# Designing a minibinder against a MarR family protein

The target, a MarR family protein from Pseudonocardiaceae, presents a chemically mixed site, with aromatic and aliphatic side chains among charged groups and a glycine-containing loop. A 73-residue helical binder must cover the nonpolar surface while finding partners for the polar atoms it buries.

Target sequence: MLNLVHESSGEMTVGGLAGGMGVAQPVASRTVAACIADGLLRRAASQADGRRTVLELTGAGEAERRRFASEQRETFELITTAWTAAERDQFARFLIRYSQDSSNWPSRRTSSDSE

Starting binder: PVPISLEEWDRVVATDPGAAAFAALLRQIAEALVVSLDLSGEDKREVRQAAIRLIQIPAGRVAERRRREREGQ

Backbone model:
């Protein structure tokens, strides 16, 4: 969630976080409330529409985001030590491709679209 | 994909250890790619959405099984 807020350039809403995390809005709202209570996020007025509430990283939130991102990056680099840069990129492309191809699930066609 | 509400999605992941473990792994992989690779904003979104879609497959099967059990099947 903190990475999504960072990437949003200060216009992230709770609804946007729910979409980006793939969770229902009540789950996103509870997670946001916990981050605010921990001092990692705060609510602010949108620059585009001053009546709209958006989420911002605090200084502590940005520090936590950087630390967590560094740990994730280091772990990924260790796991993929023997991989080329091209192989790392291709892993992302294969993940996307596998996801797209799963919408043409053969077992569903066999069982539900019976001829 | 099984059409279920996002709330039913969240209940399945919260209450089925296998679905929860699979979801955690895919979310972890997606974020690792996002922070480690020099991806465009669109590619970051696509990687995250790919993980979300893939998480839905086993959770949808669990939800469908539970629905049939409630209906006496």
């Amino acid at each position: 969630m903190l990475n999504l807020v960072h990437e949003s350039s200060g216009e992230m809403t709770v609804g946007g976080l729910a979409g980006g995390m793939g969770v229902a809005q009540p789950v996103a709202s509870r997670t946001v409330a916990a981050c605010i209570a921990d001092g990692l996020l705060r609510r602010a007025a949108s620059q585009a529409d001053g009546r709209r509430t958006v989420l911002e990283l605090t200084g502590a939130g940005e520090a936590e985001r950087r630390r967590f991102a560094s740990e994730q990056r280091e772990t990924f680099e260790l796991i993929t030590t023997a991989w080329t840069a091209a192989e790392r990129d291709q892993f992302a492309r294969f993940l996307i491709r596998y996801s797209q191809d799963s919408s043409n699930w053969p077992s569903r066609r066999t069982s539900s679209d019976s001829e | 994909p099984v059409p279920i509400s996002l709330e039913e999605w969240d209940r399945v992941v919260a209450t089925d250890p296998g679905a929860a473990a699979f979801a955690a792994l895919l979310r972890q992989i997606a974020e690792a790619l996002v922070v480690s690779l020099d991806l465009s904003g669109e590619d970051k979104r696509e990687v995250r959405q790919a993980a979300i879609r893939l998480i839905q497959i086993p959770a949808g099967r669990v939800a469908e099984r539970r629905r049939r059990e409630r209906e006496g099947q």

Every structure and outcome below comes from computation, and none has been measured in a laboratory. Replacements are always in the binder, and each trial is compared with the running best, initially the starting design.

1. Problem: What does L37H, in the loop after helix 2, do? Solution: Predicted affinity decreases. L37 lies against target R88, whereas with histidine the model cannot place the binder reliably. Leucine may suit the hydrocarbon part of that arginine better than a polar ring does, but the uncertain structure cannot confirm this.

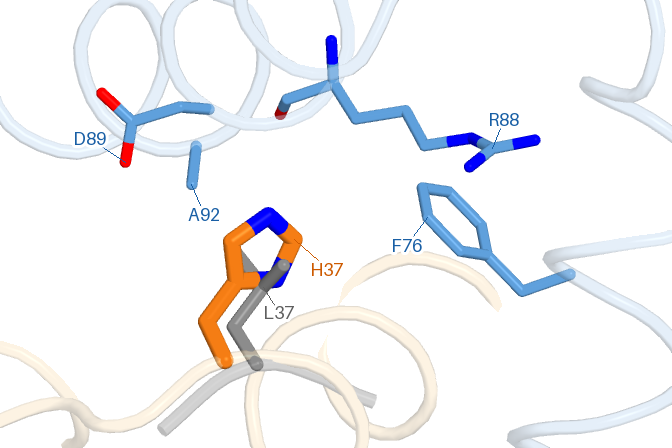
L37H with target F76, R88, D89 and A92, showing the old side chain in gray, the new in orange and target residues in blue. Only one of the repeated predictions is pictured each time, with dashes for its possible hydrogen bonds; the text counts only contacts that most of the models share.

2. Problem: How does W9S in helix 1 fare? Solution: It scores above the running best and is carried forward. Neither the large tryptophan nor the small, polar serine touches the target consistently, so the contacts do not explain the gain.

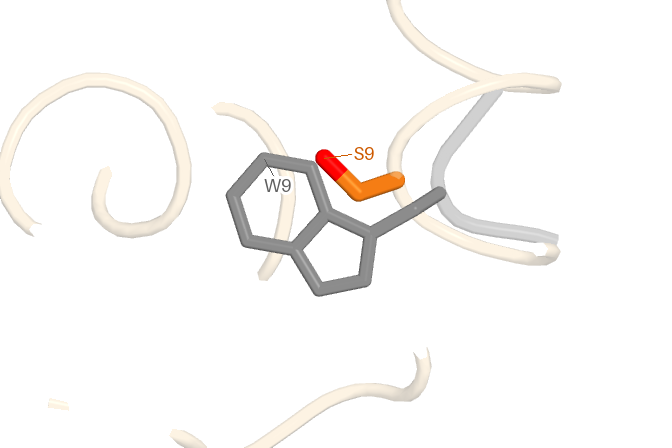
W9S, with no target residue near enough to draw.

3. Problem: What follows from pairing I52Y and L54V in helix 3? Solution: Predicted affinity decreases. I52 rests on target M21 and G22; tyrosine keeps these and reaches G20, hydrogen bonding to its backbone. The shorter V54 still meets target Y98 and S99. Crowding at 52 or looser packing at 54 could outweigh the added bond, but their effects cannot be separated.

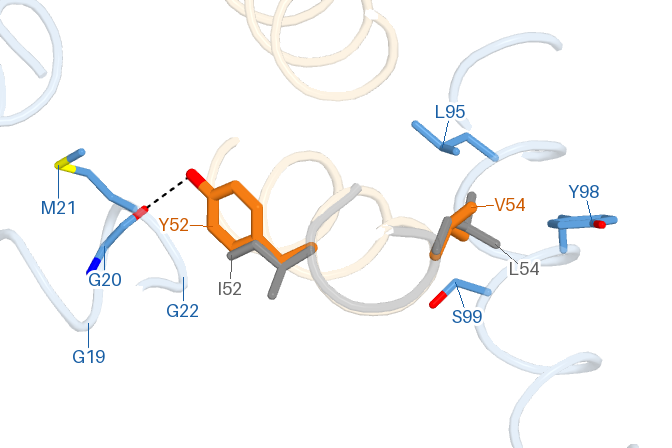
I52Y and L54V with target G19 through G22, L95, Y98 and S99.

4. Problem: How do V35P in helix 2 and K44G in helix 3 perform together? Solution: They score far below the running best, and the binder's placement becomes uncertain. V35 nestles against target A69, Q72 and R73, with a backbone hydrogen bond to R73, while K44 only grazes target E7. Proline and glycine both tend to destabilize helices, so either could be responsible.

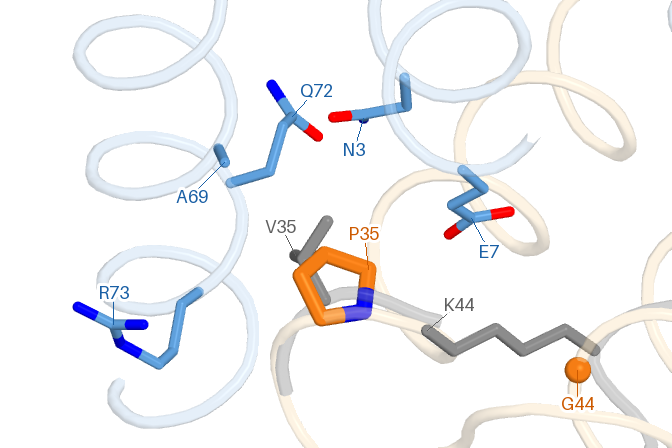
V35P and K44G with target N3, E7, A69, Q72 and R73.

5. Problem: What is the effect of I57T in helix 3? Solution: It is predicted to be damaging. Both side chains merely brush target S102. Elsewhere, binder D43 gains a salt bridge with target R93, and binder A50 loses its backbone hydrogen bond to target S99. These mixed shifts offer no clear explanation.

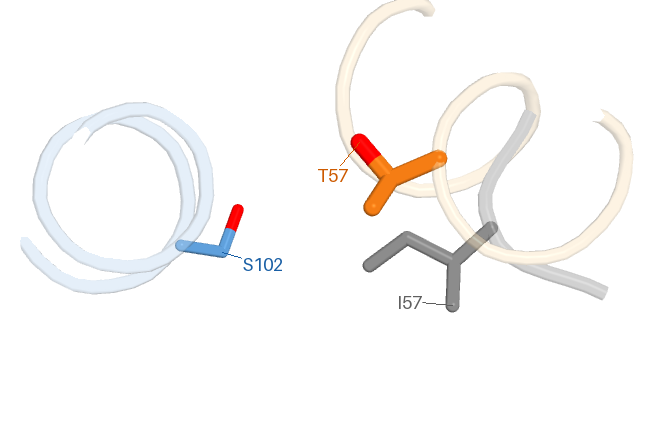
I57T beside target S102.

6. Problem: Does I29L in helix 2 change the prediction? Solution: Predicted affinity is about the same, and I29 stays. Both isomers lie against target F91, suggesting that either aliphatic shape suits this ring. Binder A50's backbone hydrogen bond to target S99 disappears without an evident penalty.

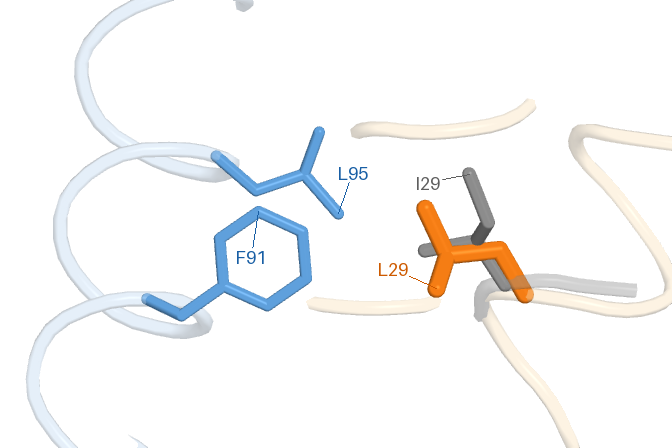
I29L with target F91 and L95.

7. Problem: What happens with the charge reversal R27E in helix 2? Solution: The design scores below the running best. R27 hydrogen bonds to the backbone of target M21, while glutamate makes no lasting contact. Arginine can donate a hydrogen bond to a backbone carbonyl and the shorter, negatively charged glutamate cannot, which probably explains the loss.

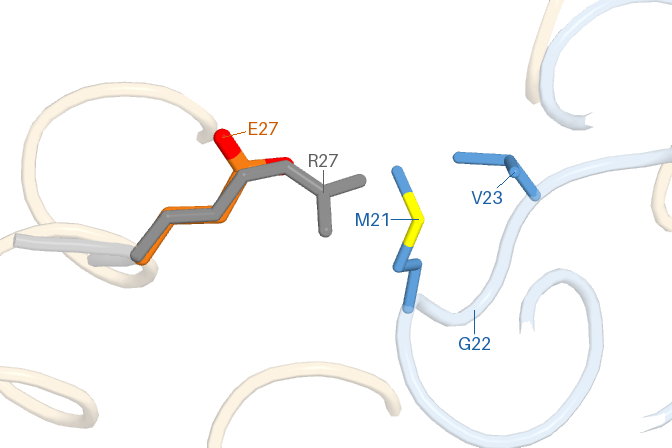
R27E with target M21, G22 and V23.

8. Problem: How does the design respond to L33A in helix 2? Solution: Predicted affinity decreases sharply. L33 sits among target F76, F91 and A92, and alanine engages none of them consistently. Binder L37 picks up contact with target F76, but this apparently cannot compensate for leaving a hydrophobic pocket unfilled.

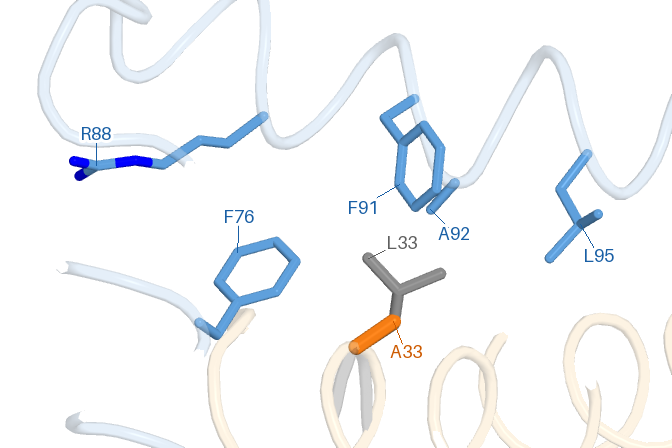
L33A with target F76, R88, F91, A92 and L95.

9. Problem: What does A50Q in helix 3 bring? Solution: It is predicted to be severely damaging. A50 fits against target L95 and I96, with a backbone hydrogen bond to target S99. Glutamine retains that bond and the I96 contact and adds packing and hydrogen bonding with S99, but loses L95. The likely lesson is that this space suits a small nonpolar group, and that extra hydrogen bonding cannot repair a poor fit.

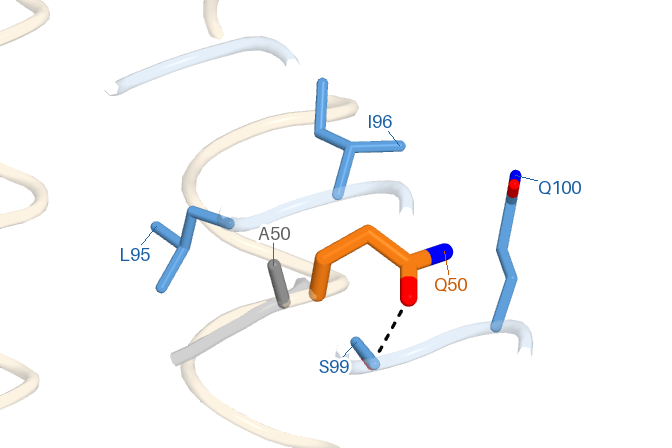
A50Q with target L95, I96, S99 and Q100.

10. Problem: What comes of combining V12I in helix 1 with Q28E in helix 2? Solution: Predicted affinity increases, and both replacements join W9S in the running best. Neither position holds a persistent target contact before or after, and binder A50's backbone bond to target S99 is lost. The contacts leave the gain unexplained, and neither replacement can be credited alone.

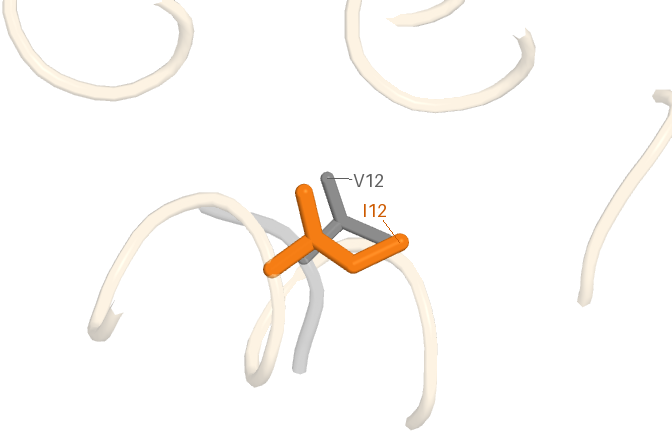
V12I, with no target residue within drawing range.

11. Problem: How does I29L fare on this updated background? Solution: It is predicted to be tolerated, with no advantage, so isoleucine remains. Leucine again preserves the contact with target F91. Binder E28 now touches and hydrogen bonds to target Q72, without appreciably shifting the outcome.

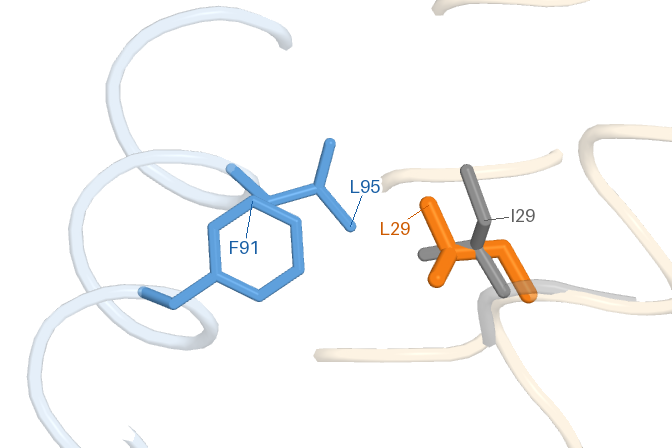
I29L alongside target F91 and L95.

12. Problem: What do I29F and S36Q, both in helix 2, do together? Solution: Predicted affinity decreases steeply. I29 contacts target F91 and S36 contacts target F76, but the new design has no dependable modelled position. Both replacements add bulk next to aromatic rings, so crowding is plausible, although it cannot be assigned to either one.

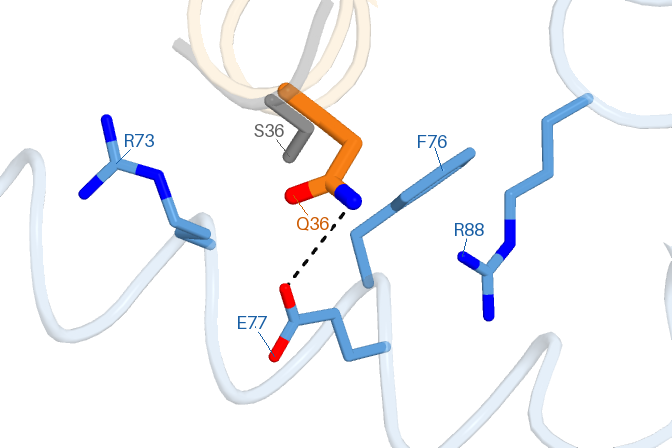
S36Q with target R73, F76, E77 and R88.

13. Problem: How does helix 2 respond to A32P? Solution: The design scores far below the running best. Alanine lies against target F76, and proline keeps that contact while also touching target Q72. Proline lacks the amide hydrogen needed for helical hydrogen bonding, so it may distort the helix that carries binder L33 and V35.

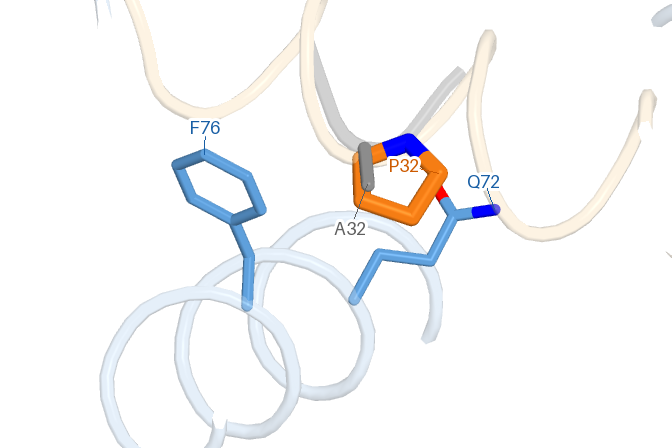
A32P with target Q72 and F76.

14. Problem: What is the result of P58K in helix 3? Solution: It is predicted to be advantageous and is carried forward. Neither residue makes sustained contact with the target. However, neighboring binder I57 now settles against target S102, while binder L6 loses contact with target V23. Lysine may allow a more regular helix than proline does, seating I57 better.

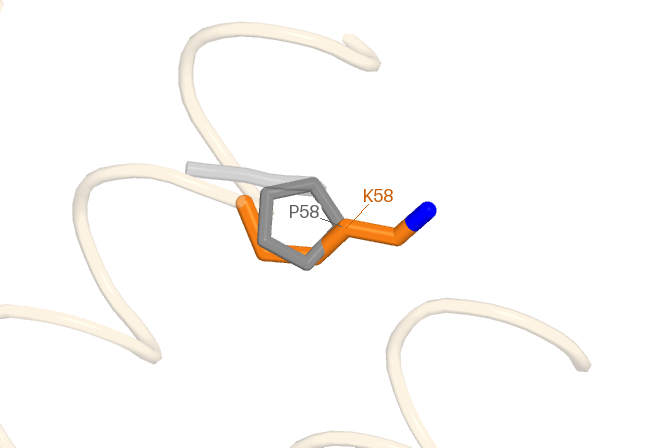
P58K, with no target residue close enough to appear.

15. Problem: How do R27E in helix 2 and L54I in helix 3 fare as a pair? Solution: Predicted affinity decreases. Position 27 again loses its hydrogen bond to the backbone of target M21, while I54 preserves leucine's contacts with target Y98 and S99. Binder Q49 gains a hydrogen bond to the backbone of target G19. Since R27E alone was unfavorable in trial 7, it could account for the decline; the effect of L54I remains unknown.

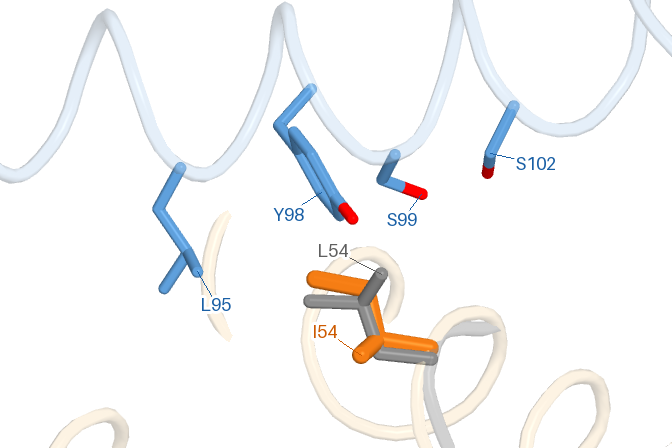
L54I with target L95, Y98, S99 and S102.

16. Problem: What does L39Y, in the loop between helices 2 and 3, do? Solution: It scores about level with the running best and is not kept. Leucine has no regular target partner, whereas tyrosine hydrogen bonds to target D89, including its backbone, and rests on target A92. Meanwhile, binder V47 loses contact with target I96, so the gains and the loss may cancel.

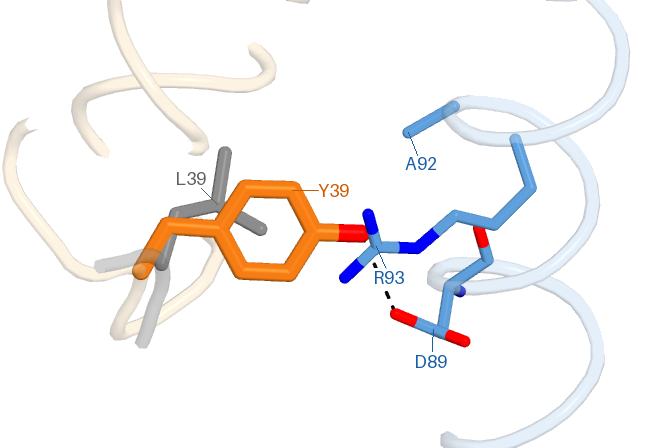
L39Y with target D89, A92 and R93.

17. Problem: What is the effect of D10L in helix 1? Solution: It is predicted to be damaging. D10 touches target V23 and V27 and hydrogen bonds to the backbone of target A24. Leucine lies against V23 and A24 but gives up V27 and the bond. Binder L6 shifts from target A24 to G22, binder R27 bonds to that glycine's backbone, and binder K44 meets target E7. These adjustments apparently do not replace aspartate's ability to accept a hydrogen bond from the loop.

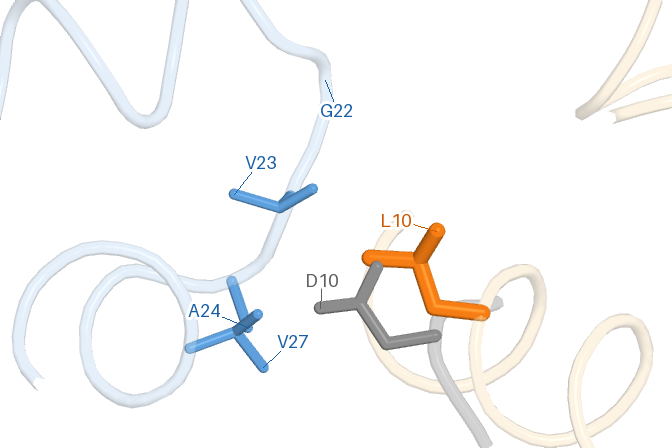
D10L with target G22, V23, A24 and V27.

18. Problem: How does A32W in helix 2 compare? Solution: It scores below the running best. Tryptophan extends alanine's contact with target F76 to target Q72, T75 and I79. Binder A50 regains its backbone bond to target S99, while binder P1 loses contact with target P106. As with proline here, more contacts accompany a poorer prediction, suggesting that compact, helix-favoring alanine seats this helix better.

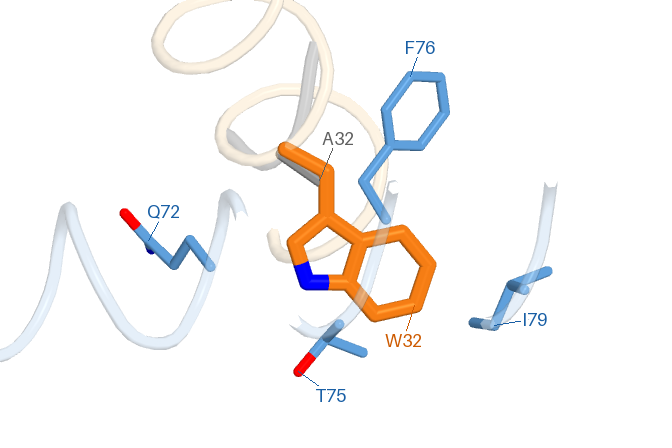
A32W with target Q72, T75, F76 and I79.

The best design overall comes from trial 14 and carries W9S, V12I, Q28E and P58K. It scores far above the start, and its interface is predicted with confidence.

Final binder: PVPISLEESDRIVATDPGAAAFAALLREIAEALVVSLDLSGEDKREVRQAAIRLIQIKAGRVAERRRREREGQ

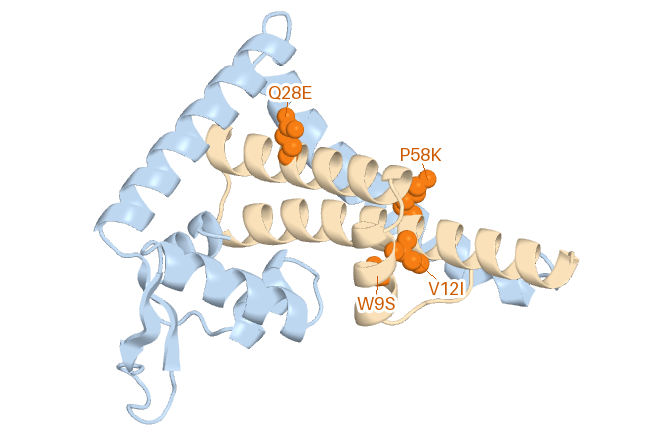
The whole final complex, with the target in pale blue, the binder in pale orange and side chains that differ from the start as orange spheres.

The predictions favor a closely fitted nonpolar core. Binder L33 supplies the bulk that target F76, F91 and A92 appear to need, while position 29 accepts isoleucine or leucine against target F91. Alanine is preferred at binder position 32, against target F76, and at 50, against target L95 and I96. Around this core, the models favor keeping binder L37 by target R88 and I57 by target S102. Binder V35, S36, I52 and L54 also line the interface, though they were changed only in pairs.

Toward the backbone in and beside the target's loop, the predictions favor polar partners: a hydrogen bond acceptor at binder D10 for target A24, and a long donor at binder R27 for target M21. The final model also has salt bridges from binder D43 to target R93 and from binder R48 to target E7, both at untested positions.

All the retained replacements lie at positions without steady target contact, so such positions deserve exploration. The predictions argue against proline within the contacting helices, shrinking L33, removing the loop's polar partners, and enlarging snugly placed alanines just to add contacts.